Nanobody designs against a Jeotgalibacillus protein-tyrosine-phosphatase

The site on this Jeotgalibacillus protein-tyrosine-phosphatase posed a mixed chemical problem. A binder had to cover hydrophobic side chains on the target's strands while accommodating the glutamates of a neighbouring helix and the polar and charged groups of nearby loops.

Target sequence: MTKNYQPLLDQHIWIGGANDAVEANTNEQIDIIFDLRSENQETNTPANRVHLPITDDAAHQDESVKQAVEKVKEAVDEKKKVYFHCSGGKNRTGTLAAALLLEYKKASTVDDAVEKAKAIRPAISPKPEMIDVLRRLYPTNA

Starting nanobody (VHH): DVQLQASGGGSVQAGGSLRLSCVASQNISRFSFMGWYRQVPGSQRERVALIISSLAFYAGSVEGRFTISRDNAKNSIYLQMNNLKPEDSAVYYCRATDSDSYWGQGTQVTVSS

Here is the predicted structure of the unmutated complex.
């Protein structure tokens, strides 16, 4: 049976879409599910799902990605298993996945990080504005 | 086999503060996570704060005003509520989760304008 979510960092971080969160939570014994959307769209969500919104508001967009990276790193430092998702696991999920590959020295440039994230999860497709966010947050890896 | 006792509710004016306490009958390190929920009559309980180990998470409506904390020595979690608003009025419940979920009895918080 093919799973529609993928490990980003083995034993620590899994990524996917909103529809795959419950399966990932159960199969991988996820400690914290980060929902990168700002609104609640489900009424029956797992108790360990918390919002960690990545916004498209230009004034707060960079900070939202930076804070998401910091929160995931804090959880991993505490030895917690993490799943993160947006709706389809494409734009916001791909952006955060690429940022984490840079943070953990698994990619050398923003373009390299995006390509590696796509190799892990082919659905990943950060929008141009998110690529710009990554270049601003990681200027030495641009 | 797990009992949770919530306390610290009361009446305050808007802008005031309250501190809620939840004491567990078991060592709180056994729980995967603990949290605070609130409920107004006719609505579902909504999560206000969650603590997983040392990591704290908050509903957007209370971020920056409320702080969840834990004290393992006292088998307790707390909710410090600052800058209270009338919309914070509710019955507050603590929750602890391992393979099962356990709920405390509620404590009423009433914020008057």
């Amino acid at each position: 049976m093919t799973k529609n979510y993928q490990p980003l960092l083995d034993q620590h971080i899994w990524i996917g879409g909103a529809n795959d969160a419950v399966e990932a939570n159960t199969n991988e014994q996820i400690d914290i599910i980060f929902d990168l959307r700002s609104e609640n769209q489900e009424t029956n969500t797992p108790a360990n799902r918390v919002h960690l919104p990545i916004t498209d508001d230009a004034a707060h967009q960079d900070e939202s990605v930076k804070q998401a990276v910091e929160k995931v790193k804090e959880a991993v430092d505490e030895k917690k298993k993490v799943y993160f998702h947006c709706s389809g696991g494409k734009n916001r999920t791909g952006t955060l996945a690429a940022a984490l590959l840079l943070e953990y020295k698994k990619a050398s440039t923003v373009d390299d990080a995006v390509e590696k994230a796509k190799a892990i999860r082919p659905a990943i497709s950060p929008k141009p504005e998110m690529i710009d966010v990554l270049r601003r947050l990681y200027p030495t890896n641009a | 086999d797990v009992q949770l006792q919530a306390s610290g509710g009361g009446s305050v004016q808007a802008g005031g503060s309250l501190r809620l306490s939840c004491v567990a009958s078991q060592n709180i390190s056994r729980f995967s996570f603990m949290g605070w929920y609130r409920q107004v009559p006719g609505s579902q309980r909504e999560r206000v704060a969650l603590i997983i180990s040392s990591l704290a998470f908050y509903a957007g409506s209370v971020e920056g005003r409320f702080t969840i904390s834990r004290d393992n020595a006292k088998n307790s979690i707390y909710l410090q509520m600052n800058n209270l608003k009338p919309e914070d009025s509710a019955v507050y419940y603590c929750r602890a989760t391992d393979s099962d979920s356990y709920w405390g009895q509620g404590t009423q918080v009433t914020v008057s304008s």

Residues are numbered sequentially along each chain, without an antibody numbering scheme. All structures and outcomes were computed, and none was confirmed by experiment.

In the starting model, the binder's CDR2 supplied most contacts: Ile52 and Phe57 lay on the target's strands, while Ser53, Ser54 and Leu55 met its helix. Phe33 in CDR1 rested on a target loop, and framework Arg47 hydrogen-bonded to the backbone of target Ala47 and Arg49.

Design 1. The binder's Ser54 was changed to Lys and Thr97 to Asn. Ser54 had hydrogen-bonded to target Glu78, while Thr97 in CDR3 had no lasting contact. Owing to these changes, the predicted complex strengthened, and this design became the baseline. Lys54 lay against Glu78 and formed a salt bridge, while Asn97 stayed out of contact. Charge pairing may have helped, but the changes were not separated here.

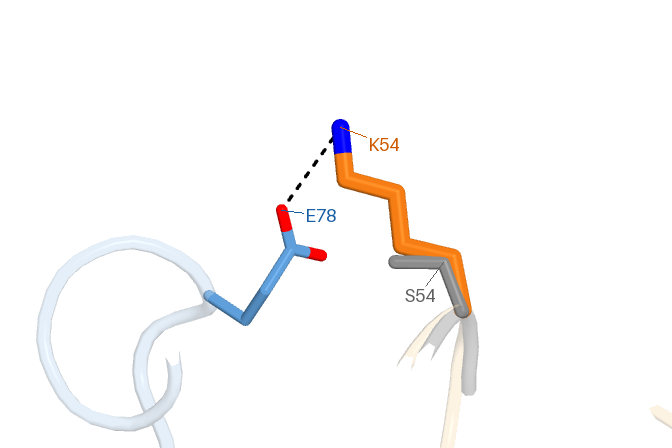
Ser54 to Lys beside target Glu78, with the old side chain gray, the new one orange and the target's residues blue. Only one of the repeated predictions is pictured each time, with dashes for its possible hydrogen bonds; some don't hold up in repeat predictions, and the text doesn't count them.

Design 2. Ser53 to Ala, Leu55 to Tyr and Phe57 to His were combined. Ser53 had hydrogen-bonded to target Glu78, Leu55 had touched target Glu74, Ala75 and Glu78, and Phe57 had covered target Ile32, Phe34 and Val50. On this prediction, the changes would make binding far weaker, so they were dropped. The binder could not be placed reliably, perhaps because two hydrophobic contacts were disturbed at once.

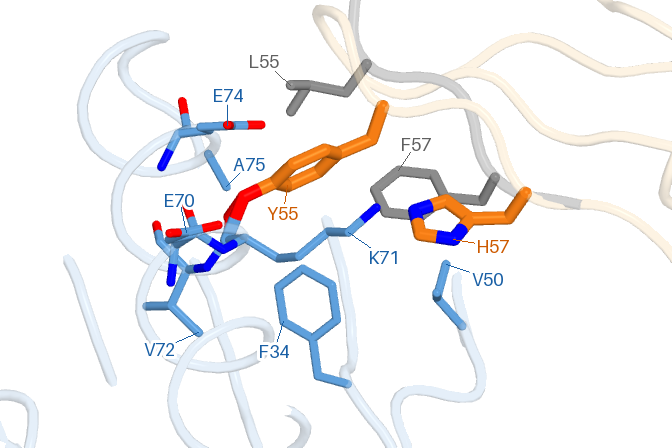
Leu55 to Tyr and Phe57 to His, with target residues including Phe34, Val50, Glu74 and Ala75.

Design 3. Phe33 to Ala and Ser53 to Trp replaced a ring resting on target Ala47 and Asn48 and a hydroxyl bonded to target Glu78. After these changes, the binder was predicted to bind more loosely, and the baseline stood. Ala33 only grazed Ala47, and Trp53 leaned on target Lys80. New contacts from binder Ile52 to Asn48 and binder Asn97 to Ala47 apparently did not compensate, though either change could have caused the loss.

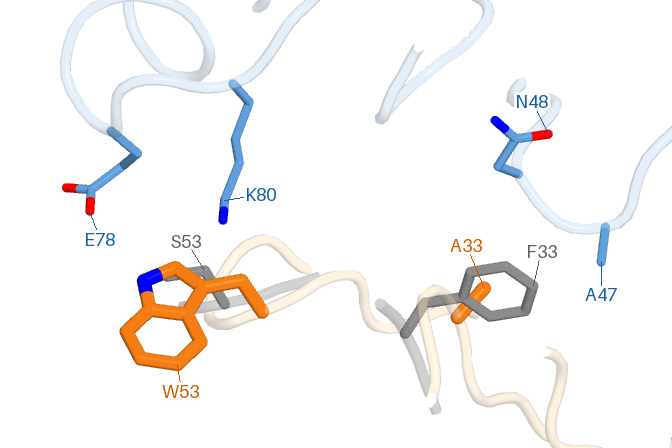
Ser53 to Trp and Phe33 to Ala, with target Ala47, Asn48, Glu78 and Lys80.

Design 4. Leu55, seated against Glu74, Ala75 and Glu78 of the target helix, was changed to Pro. In the modelled complex, this variant bound far less favorably than the baseline and was discarded. No reliable binding arrangement emerged. Proline probably lacked leucine's reach and may also have distorted CDR2.

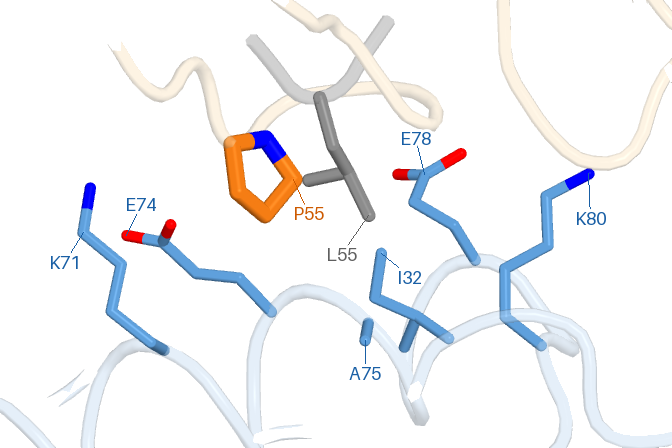
Leu55 to Pro, with target residues including Glu74, Ala75 and Glu78.

Design 5. Phe57 to Tyr added a hydroxyl to the ring covering target Ile32, Phe34 and Val50. In the prediction the mutant looked like a wash, and it was not kept. Tyr57 held the same contacts, suggesting room for the hydroxyl, although binder Ser53 lost its hydrogen bond to target Glu78.

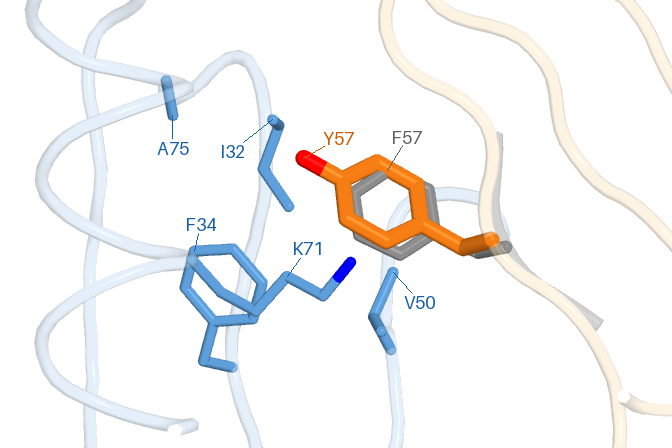
Phe57 to Tyr, with target residues including Ile32, Phe34 and Val50.

Design 6. Phe33, which lay on target Ala47 and Asn48, was changed to Asn. If this change were made, binding would be expected to improve greatly, and the design became the baseline. Asn33 only brushed the same residues, so contacts did not explain the gain. A small polar side chain may have suited this loop better than a bulky ring.

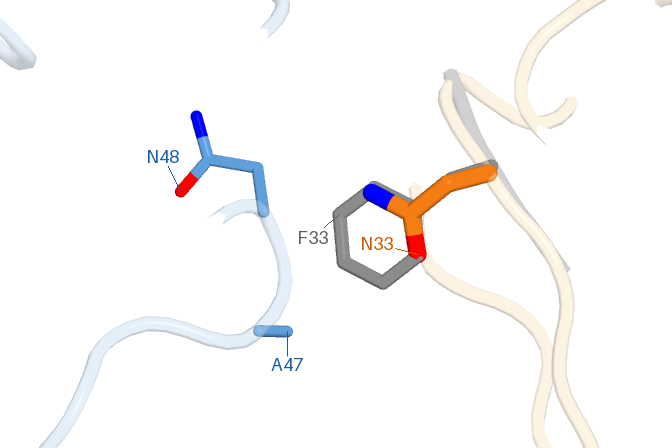
Phe33 to Asn beside target Ala47 and Asn48.

Design 7. Ile52 to Leu was paired with Leu55 to Gln. Ile52 had contacted target Ile32 and Lys80, and Leu55 the target helix. Owing to the pair, the predicted complex weakened sharply, and the baseline stayed. The model found no dependable placement. A polar amide may have been a poor substitute for Leu55, though altered branching at position 52 could also have mattered.

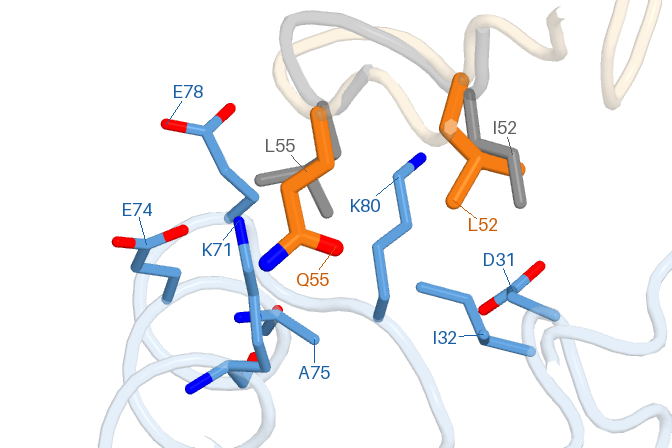
Leu55 to Gln and Ile52 to Leu, laid onto the earlier design's pose, with target residues including Ile32, Ala75, Glu78 and Lys80.

Design 8. Ser53, by then only skimming target Glu78 and Lys80, was changed to Arg. On this prediction, the change would make binding much weaker, and it was rejected. Arg53 pressed against Lys80, bringing two positive charges together, so repulsion was a likely cause.

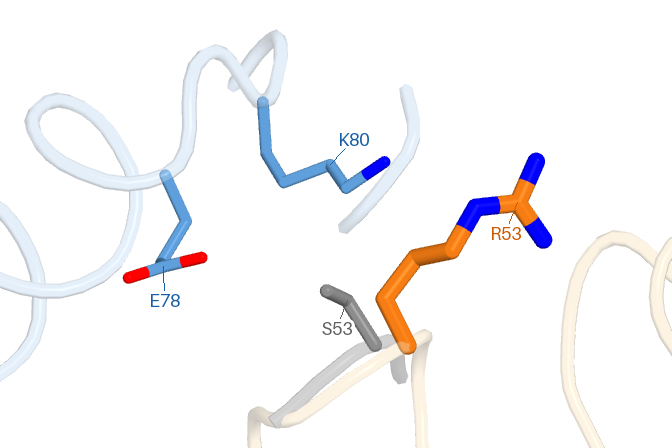
Ser53 to Arg beside target Glu78 and Lys80.

Design 9. The changes were Ser53 to Gly, Phe57 to Tyr and Asp100 to Gly. Ser53 had skimmed target Glu78 and Lys80, Phe57 had covered the hydrophobic strand patch, and Asp100 in CDR3 had no stable contact. After these changes, the binder was predicted to bind tighter, and all three entered the baseline. Gly53 grazed Lys80, Tyr57 kept the patch, Gly100 remained clear, and binder Lys54 eased away from Glu78. Since Tyr57 alone had been neutral, one or both glycines may have contributed, but the contacts offered no clear explanation.

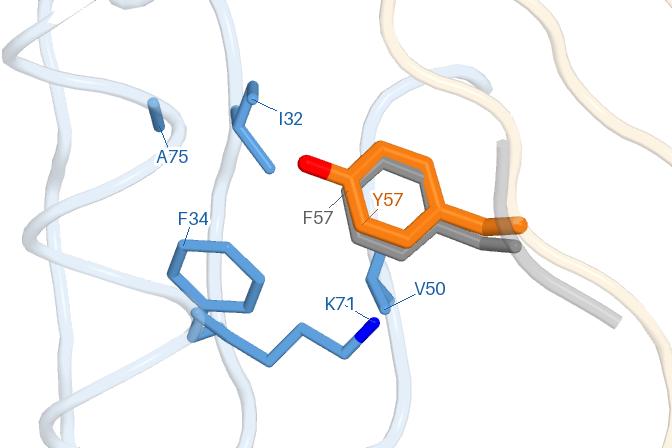
Phe57 to Tyr, with target Ile32, Phe34, Val50, Lys71 and Ala75.

Design 10. Leu55 to Phe enlarged the side chain touching target Glu74, Ala75 and Glu78. In the modelled complex, the variant bound far less favorably than the baseline, so leucine stayed. Phe55 reached the same residues, and contacts formed from binder Leu50 to target Asn48 and binder Lys54 to Glu78. However, Ile52 lost target Lys80 and Tyr57 lost target Ile32, suggesting that the larger ring unseated its neighbours.

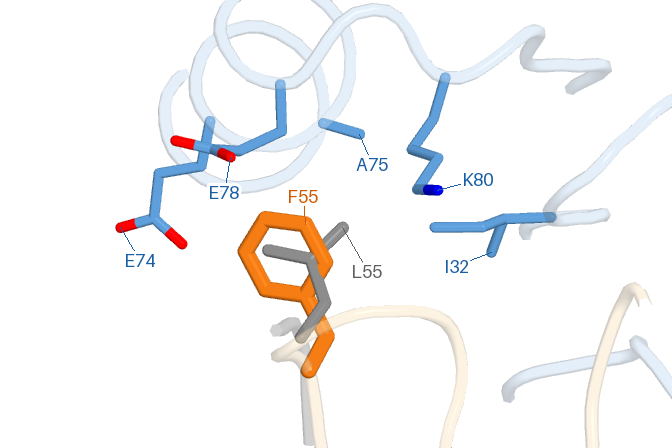
Leu55 to Phe, with target Ile32, Glu74, Ala75, Glu78 and Lys80.

Design 11. Arg30 to Ser accompanied Ile52 to Val. Arg30 in CDR1 had no persistent contact, while Ile52 had touched target Ile32 and Lys80. As modelled, the mutant looked about even with the baseline and was not adopted. Val52 retained both contacts, so isoleucine's extra carbon seemed dispensable.

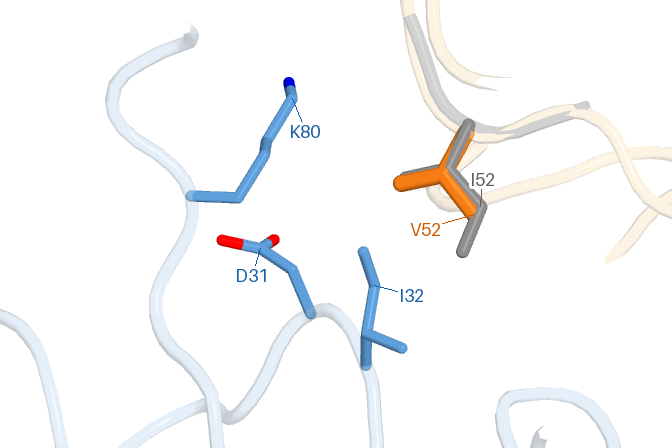
Ile52 to Val beside target Asp31, Ile32 and Lys80.

Design 12. Lys54, now in only marginal contact with target Glu78, was changed back to Ser. If this change were made, predicted binding would be essentially untouched, and the baseline kept Lys54. Ser54 restored the hydrogen bond to Glu78, implying that a positive charge was unnecessary here in this background.

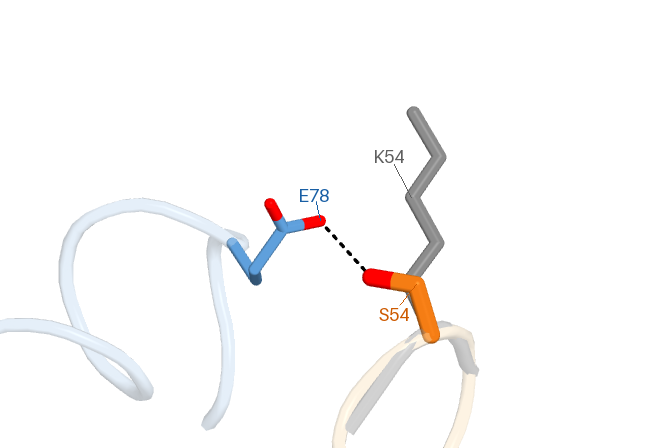
Lys54 to Ser beside target Glu78.

Design 13. Asn33 to Thr came with Leu50 to Phe. Both old residues had lightly touched target Ala47 and Asn48, and Leu50 also target Val50. Owing to these changes, the predicted complex weakened greatly, and neither was kept. Thr33 still brushed the loop, while Phe50 settled on Val50. Binder Arg47 gained a salt bridge to target Glu42, Asn97 reached target Ala47, and Ile52 exchanged target Lys80 for Asn48. The added bulk may have shifted the binder, although Thr33 could have shared responsibility.

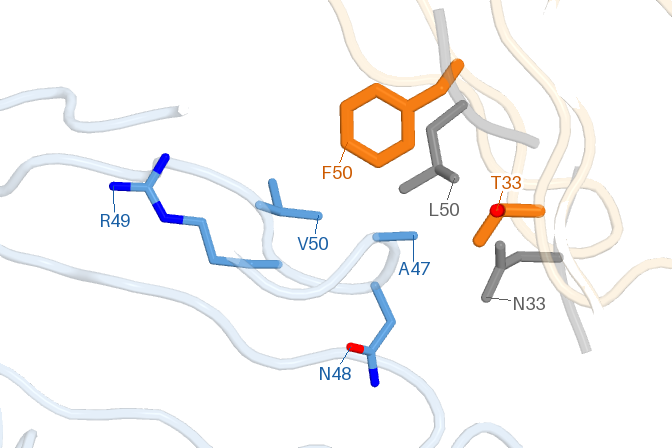
Leu50 to Phe and Asn33 to Thr, with target Ala47, Asn48, Arg49 and Val50.

Design 14. Ile52 to Val was combined with Ser99 to Arg. Ile52 had rested on target Ile32 and Lys80, and Ser99 in CDR3 had no regular partner. After these changes, the binder was expected to bind about as before, and the baseline held. Val52 again preserved the contacts and Arg99 found none, which probably explained the small effect.

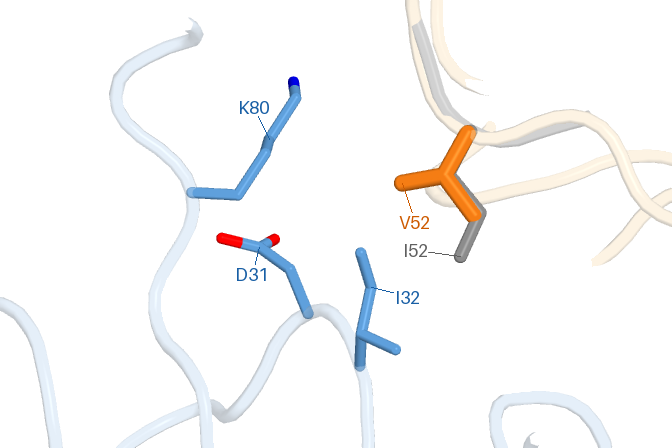
Ile52 to Val, with target Asp31, Ile32 and Lys80.

Design 15. Gly53 was changed to Ala and Tyr57 to His. Gly53 had grazed target Lys80, and Tyr57 had spanned target Ile32, Phe34 and Val50. In the modelled complex, this variant bound much less favorably than the baseline and was set aside. Ala53 still grazed Lys80, but His57 retained only Val50, and binder Ile52 lost Lys80. The smaller, more polar ring probably covered the patch poorly, though its effect was not isolated.

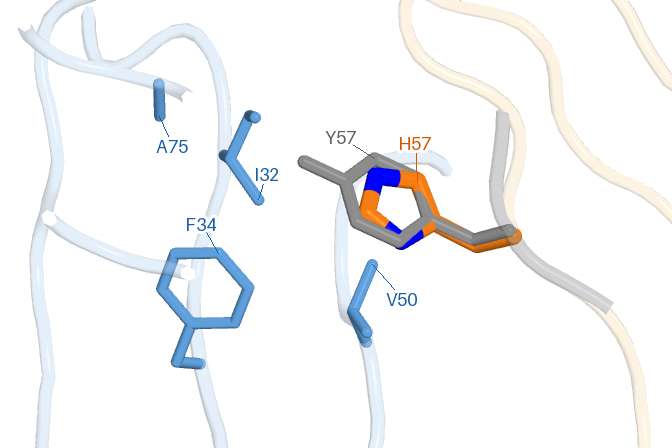
Tyr57 to His, with target Ile32, Phe34, Val50 and Ala75.

Design 16. Leu50 to Pro was paired with Tyr57 to Trp. Leu50 had brushed target Ala47, Asn48 and Val50, and Tyr57 had covered the strand patch. In the prediction the mutant looked like a large step backward, and it was dropped. No trustworthy bound structure resulted. Proline may have disrupted the backbone, tryptophan may have been too large, or both.

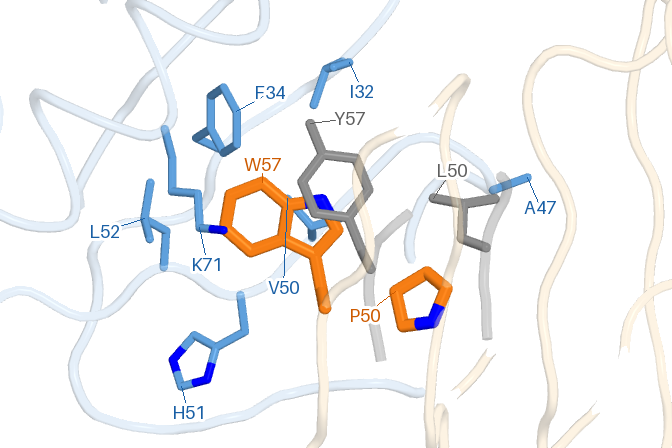
Tyr57 to Trp and Leu50 to Pro, with target residues including Ile32, Phe34, Ala47 and Val50.

The best overall was design 9, predicted to bind far better than the start. It carried Phe33 to Asn, Ser53 to Gly, Ser54 to Lys, Phe57 to Tyr, Thr97 to Asn and Asp100 to Gly.

Final sequence: DVQLQASGGGSVQAGGSLRLSCVASQNISRFSNMGWYRQVPGSQRERVALIIGKLAYYAGSVEGRFTISRDNAKNSIYLQMNNLKPEDSAVYYCRANDSGSYWGQGTQVTVSS

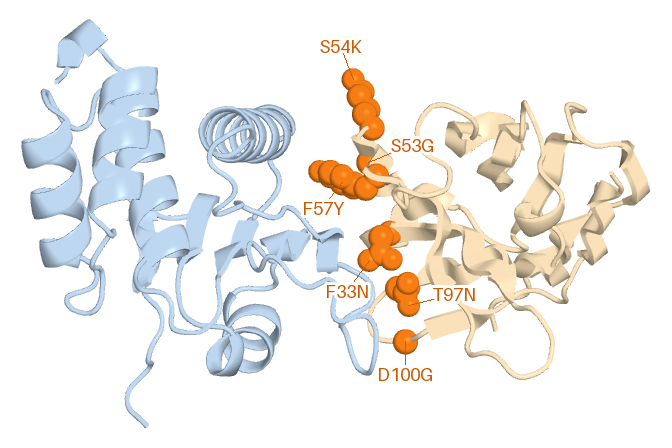
The final complex, with the target pale blue, the binder pale orange and side chains that differ from the start as orange spheres.

The confidently modelled interface rested on four binder positions. Arg47, never varied, hydrogen-bonded to the backbone of target Ala47 and Arg49. At position 52, the predictions accepted either Ile or Val against target Ile32 and Lys80. At 55 they favored Leu against target Glu74, Ala75 and Glu78, and every design that replaced it fared far worse. At 57 they favored Phe or Tyr across target Ile32, Phe34 and Val50.

Around that core, the predictions favored Asn over Phe at 33 and a small residue at 53, with Gly in the best design, while either Lys or Ser served at 54. They argued against Arg at 53 beside target Lys80 and against Pro or Phe at 55. His or Trp at 57 and Phe or Pro at 50 also looked worth avoiding, though these were only seen alongside other changes.